Client: How does a nanobody grip a site where strands and helices mix greasy side chains with charged ones? The target is a DUF1488 domain-containing protein.

Target sequence: MLRIKPDHGTITFFLASGATRQMCQLATTFNTQKQAFSYLQRHRTEFERIARARLALGELEDGVVVLSML

Starting nanobody: QLQLQESGPGLVKPSETLSLTCTVSGGSVSSSGYLWGWIRQPPGKGLEWIGHIDSSGSTNYNPSLENRVTISVDTSKNQFSLKLSSVTAADTAVYYCARFDKLSDDALYANLRGQGTLVTVSS

Predicted structure:
Amino acid sequence: MLRIKPDHGTITFFLASGATRQMCQLATTFNTQKQAFSYLQRHRTEFERIARARLALGELEDGVVVLSML
Amino acid sequence: QLQLQESGPGLVKPSETLSLTCTVSGGSVSSSGYLWGWIRQPPGKGLEWIGHIDSSGSTNYNPSLENRVTISVDTSKNQFSLKLSSVTAADTAVYYCARFDKLSDDALYANLRGQGTLVTVSS
């Protein structure tokens, strides 16, 4: 289940996938969206690579690519 | 500080058009490099991207919805809007307006600033 909650550092982003956007969710241990976003940005190339690999393998949870911290 | 606020009816009848407006403050809908758009979350389900519009008026819509969706901008009011036609119970969801920030050529971060607004489709 993809969620956006103020007290969790779960961050949502979208990858281009043909004509649409594939929903991705990164679960972090940070307490704020700002901290989680900074972490995602710092490692964006790796997260995009991992997310695309999982998408190519069809590894989705309720239609979402779910990622964990590196 | 950027603020986004959804407004519009919380109850829409089946077959009618869902219409929402997002009022932007602390920023401008005309700013280049940003996309403005809508995401929804049906009860008990994940987030679904609806679409977005850039400062030039260029739109991009989720193909599953694109024949029923219109996103537009009113720069004089610093607002953008969603119209979703021919609604059914499946369109019941919390609707969020968002600014989408570029992460890379292929990725967007959804900068969700409000709490969203529940729209219920019911007789």

Consultant: It has to cover nonpolar surface without stranding polar groups away from water. All structures and outcomes here are predictions from computer-built complexes, not measurements. Numbering is sequential along each chain rather than by an antibody scheme.

Client: Does the binder replacement D101K compromise predicted recognition?

Consultant: No, predicted recognition improves. Neither residue at this CDR3 position keeps a steady contact with the target. Binder L112 gains packing on target T12, but the contacts offer no clear explanation. This variant becomes the parent sequence, which the next round builds on and is judged against.

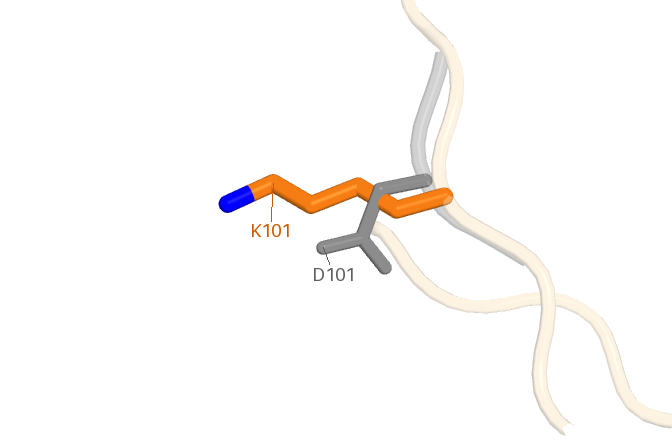
D101K has no target residue close enough to draw; close-ups show old side chains in gray, new ones in orange and target residues in blue. The close-ups each come from a single predicted structure, whose polar contacts are dashed; the text goes by what most predictions agree on, which may be fewer bonds.

Client: Is L103D expected to bind more strongly or more weakly?

Consultant: Far more weakly, by prediction. This CDR3 leucine rests against L40 in a target helix, whereas the aspartate variant has no reliable pose. A short, charged side chain probably suits that nonpolar surface poorly. Leucine stays.

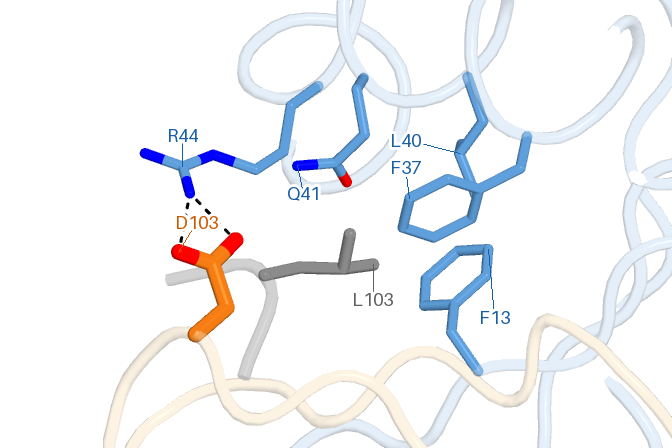
L103D beside target F37, L40 and R44.

Client: Is L108F predicted to bind more strongly?

Consultant: No, it appears comparable, so the parent sequence stands. Both CDR3 residues hydrogen-bond backbone to backbone with target F14 and lie against target R21. The ring adds packing on F14, but binder A110 loses its own and other contacts shift, so gains and losses may cancel.

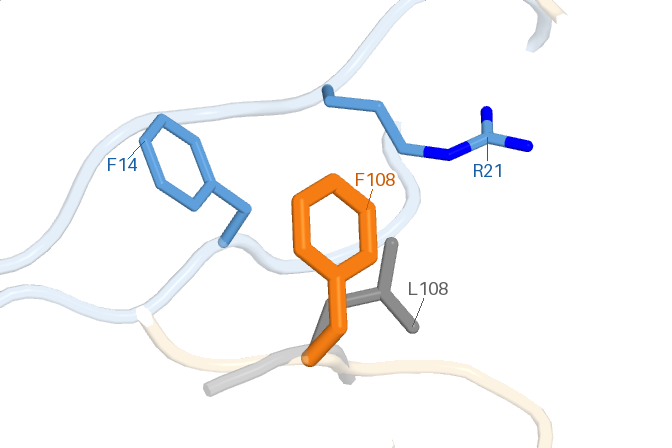
L108F with target F14 and R21.

Client: Should S104R bind more tightly than the parent sequence?

Consultant: No, computed binding is far weaker, and serine stays. In CDR3 it hydrogen-bonds to E48 on a target helix. Arginine could in principle pair with that acid, yet no convincing complex emerges, perhaps because it is too long.

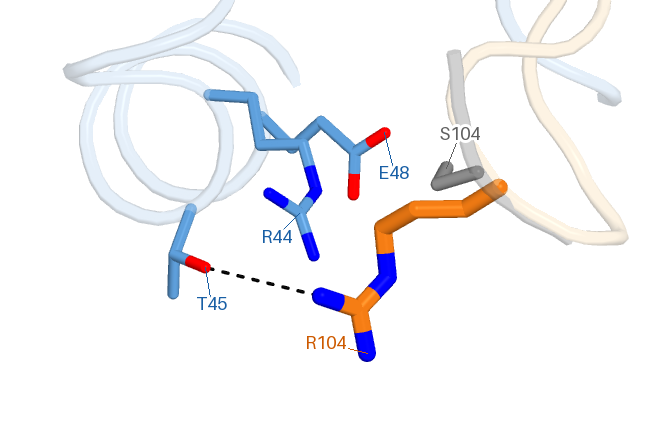
S104R near target R44, T45 and E48.

Client: Is predicted binding diminished in S104F/Y109W/A110D?

Consultant: Yes, the predicted loss is large, and none is kept. In the parent sequence, binder S104 bonds to target E48, binder Y109 touches target I11 and F37, and binder A110 sits against target T12 and F14. The variant cannot be placed reliably, and no single replacement can be blamed.

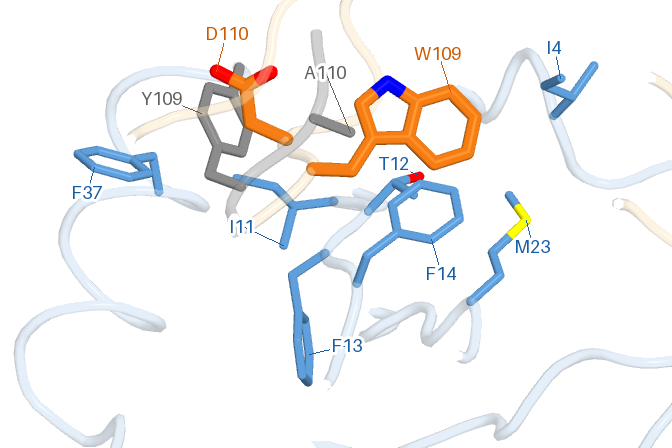
Y109W and A110D, laid onto the earlier pose, near target I11, T12, F14 and F37.

Client: Does D106M compromise modelled recognition?

Consultant: Yes, modelled recognition suffers. This CDR3 aspartate pairs with the backbone of target A16 and forms a salt bridge with target R52, though it lies near the like-charged target E48. Methionine keeps only the backbone bond, suggesting that the bridge outweighs the repulsion. Aspartate stays.

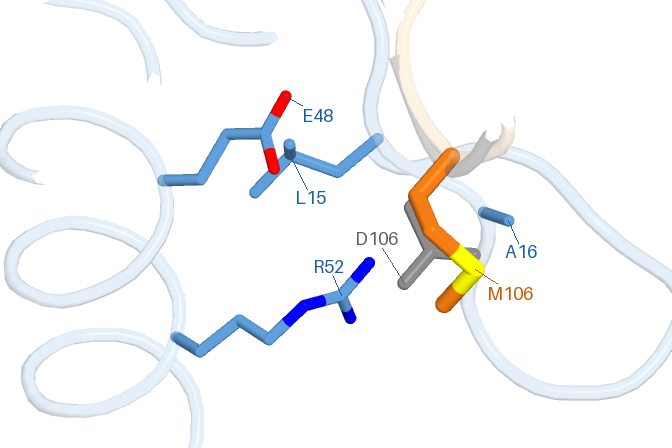
D106M with target A16, E48 and R52.

Client: Is L103E a stronger or weaker binder in the predictions?

Consultant: It is predicted to be far weaker and is dropped. Leucine's contact with target L40 gives way to an uncertain pose. Glutamate reaches farther than aspartate yet also fares badly, which suggests a need for nonpolar character beyond mere length.

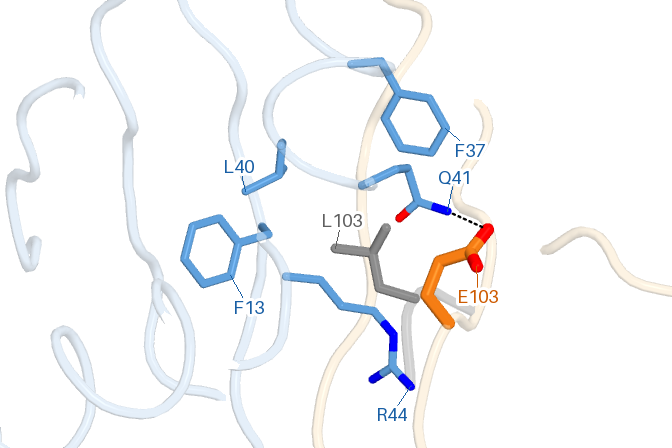
L103E beside target F37, L40 and R44.

Client: Is L108E predicted to bind more strongly?

Consultant: No, it appears to bind more weakly, so leucine remains. Glutamate keeps the backbone bond to target F14 and the packing on target R21, even adding a salt bridge there. However, binder A107, Y109 and L112 lose contacts while the framework gains some. Partly burying the charge may cost more than the bridge returns.

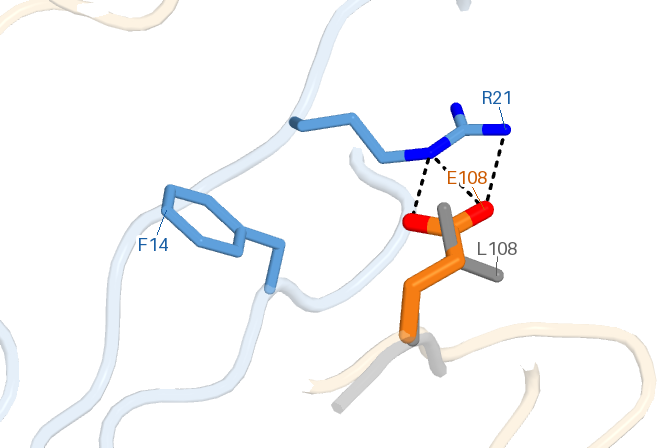
L108E with target F14 and R21.

Client: Should L108V bind more tightly than the parent sequence?

Consultant: No, expected binding is weaker, and it is set aside. Valine keeps the backbone bond and packs on target F14, but loses target R21. This position seems to prefer a nonpolar side chain long enough to reach that arginine.

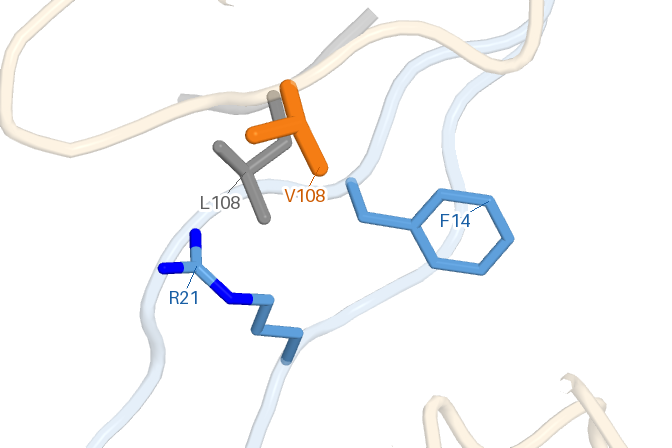
L108V with target F14 and R21.

Client: Is computed binding diminished in A107K?

Consultant: Yes, computed binding falls sharply. This CDR3 alanine tucks against target E48, and with lysine there is no dependable pose. Crowding probably overrides any attraction between the charges. Alanine stays.

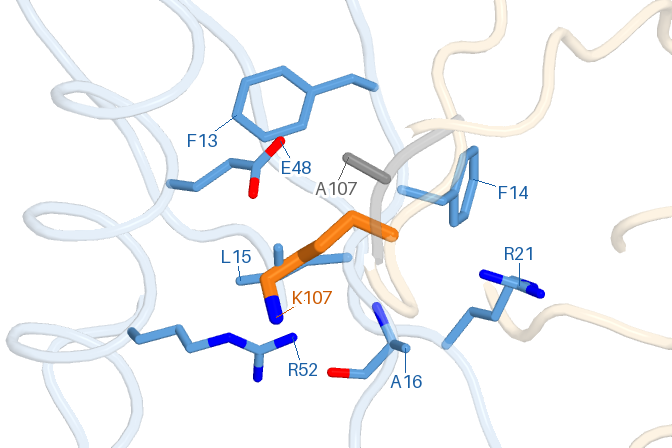
A107K, laid onto the earlier pose, near target L15, E48 and R52.

Client: Does S55Y/N60D/L108F compromise predicted recognition?

Consultant: No, predicted recognition improves, and all three enter the parent sequence. In CDR2, position 55 has no steady target contact before or after, while position 60 goes from grazing target A19 to a salt bridge with target R21. Binder F108 again lies against target F14 and R21. Since L108F alone is about neutral, the bridge is a plausible contributor, but this round does not isolate it.

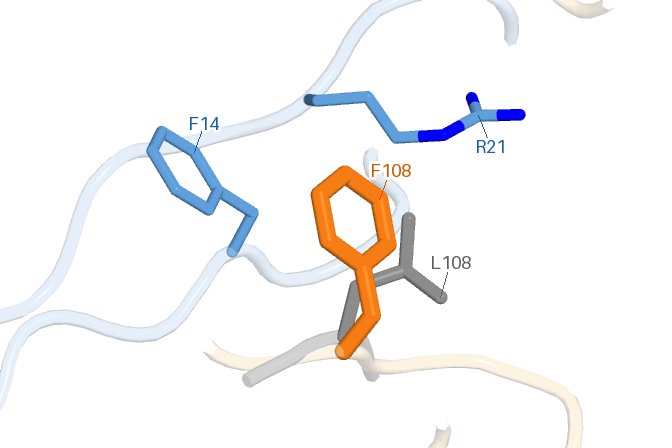
L108F, one of this round's replacements, with target F14 and R21.

Client: Is A107Y expected to be a stronger or weaker binder than this parent sequence?

Consultant: Far weaker, by prediction, so alanine remains. It only brushes target F14, L15 and E48, yet the tyrosine variant finds no trustworthy placement. Together with lysine, this suggests a space that admits only a small residue.

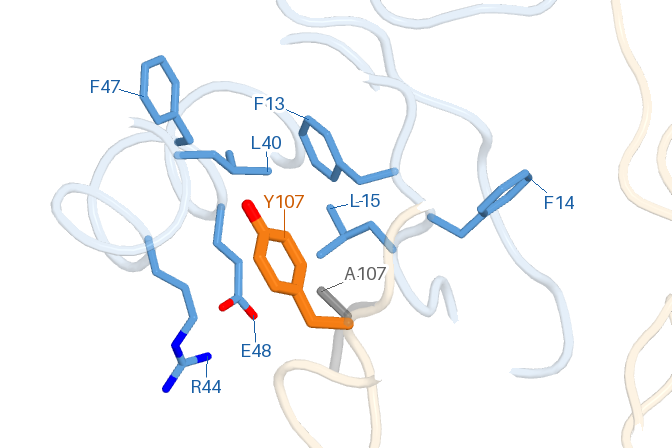
A107Y among target F14, L15 and E48.

Client: Is Y109L predicted to bind more strongly?

Consultant: No, it appears to bind far more weakly. This CDR3 tyrosine spans target F13 on a strand and target F37 and L40 on a helix. With leucine the pose is uncertain, perhaps because covering that patch takes a broad ring. Tyrosine stays.

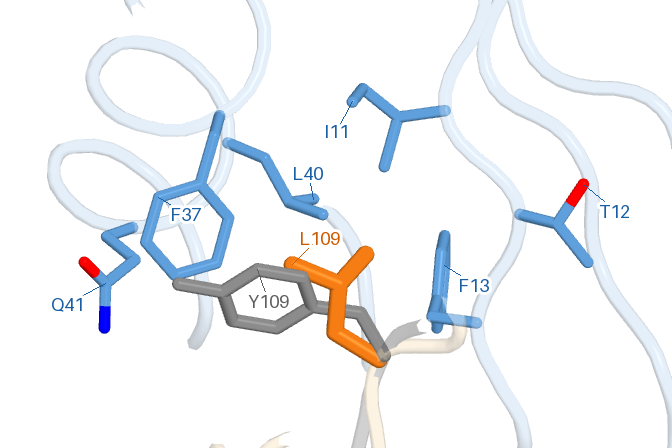
Y109L among target F13, F37 and L40.

Client: Should A110N bind more tightly?

Consultant: Yes, modelled binding is tighter, and asparagine is carried forward. Both CDR3 residues make the same backbone bond with target T12. Binder Y109 regains contact with target I11, but nothing at the replaced side chain explains the gain.

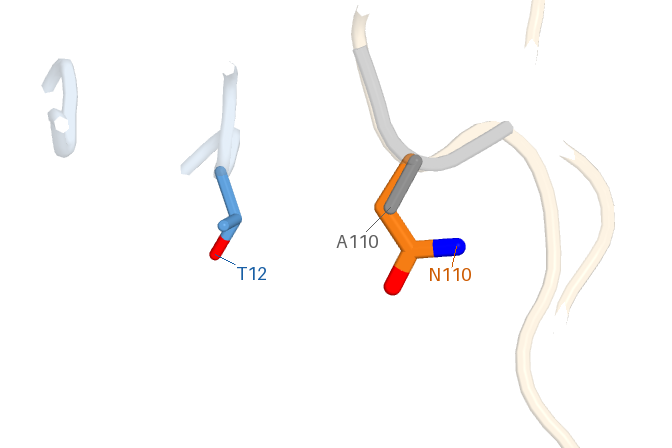
A110N beside target T12.

Client: Is predicted binding diminished in N110V?

Consultant: No, it is predicted to be enhanced, and valine joins the parent sequence. It keeps the backbone bond with target T12 and adds packing on that residue. Valine's branched side chain also favors an extended backbone, which may help CDR3 pair with the target strand.

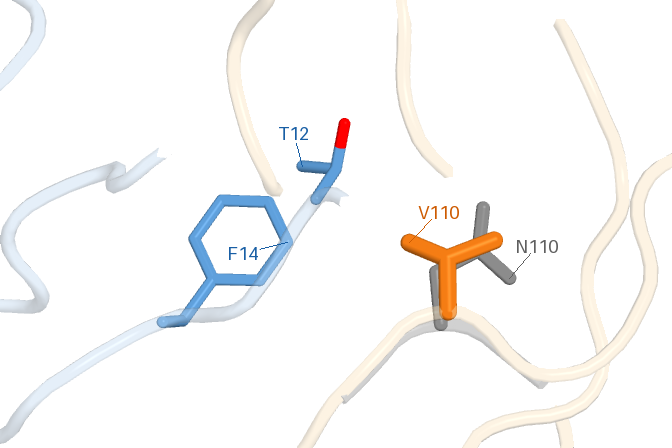
N110V with target T12 and F14.

Client: Does D60Q/D106I/Y109K compromise computed recognition?

Consultant: Yes, computed recognition is severely compromised, and none is kept. The replacements remove the acids that pair with target R21 and R52, along with the ring that covers target I11, F13, F37 and L40 and hydrogen-bonds to target Q41. No reliable pose remains, and the three effects cannot be separated.

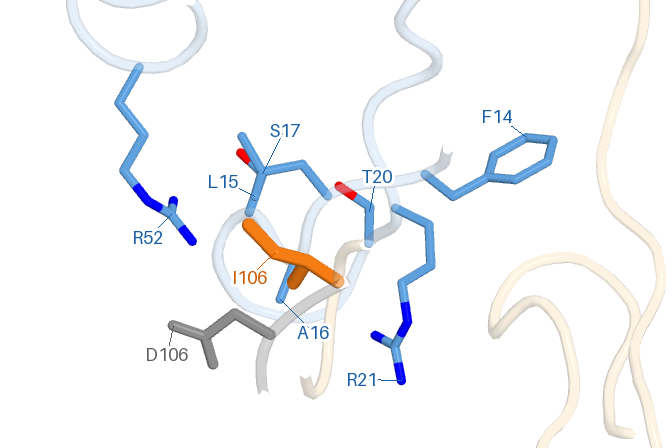
D106I, laid onto the earlier pose, near target A16, R21 and R52.

Client: Is L103H expected to be a stronger or weaker binder?

Consultant: Far weaker in the predictions, so leucine stays. Histidine still touches target L40, Q41 and R44, and adds E48, but the backbone hydrogen bond to R44 disappears. Binder Y109 also loses target I11, L40 and Q41. The polar ring may unsettle the patch that these two binder residues share.

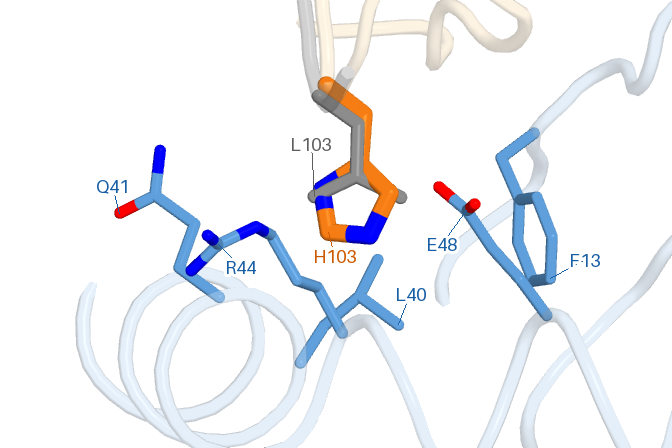
L103H near target L40, Q41, R44 and E48.

Client: Which design ranks highest overall?

Consultant: The one carrying S55Y/N60D/D101K/L108F/A110V, which is predicted to bind far better than the start and has a confidently modelled interface.

Final sequence: QLQLQESGPGLVKPSETLSLTCTVSGGSVSSSGYLWGWIRQPPGKGLEWIGHIDYSGSTDYNPSLENRVTISVDTSKNQFSLKLSSVTAADTAVYYCARFKKLSDDAFYVNLRGQGTLVTVSS

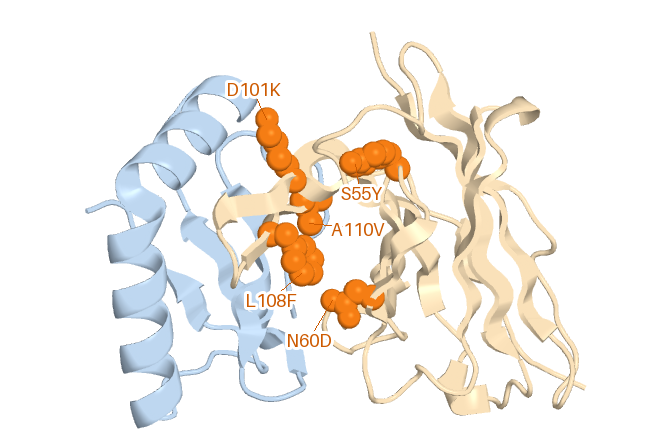
The final complex, with the target pale blue, the binder pale orange and side chains that differ from the start as orange spheres.

Client: What does this target want from a binder?

Consultant: The predictions favor a CDR3 whose backbone at 106, 108 and 110 pairs with target A16, F14 and T12. Along that stretch they favor aspartate at 106 for target R52, a small alanine at 107, leucine or phenylalanine at 108, tyrosine at 109 across the nonpolar patch, and valine at 110. Against the target's helical surface, they favor leucine at 103 and a small hydrogen-bonding serine at 104.

Binder framework residues I39, L47 and W49 add packing around target F14, R21 and M23. Binder D60 pairs with target R21, though its separate benefit is untested, and binder K101 is favored without a steady contact.

The predictions argue against charged or polar residues at 103, bulk at 104 or 107, losing the acid at 106, valine or glutamate at 108, and trading the ring at 109 for leucine. An opposite charge nearby on the target is not reason enough to add a charged side chain, which must also fit the space.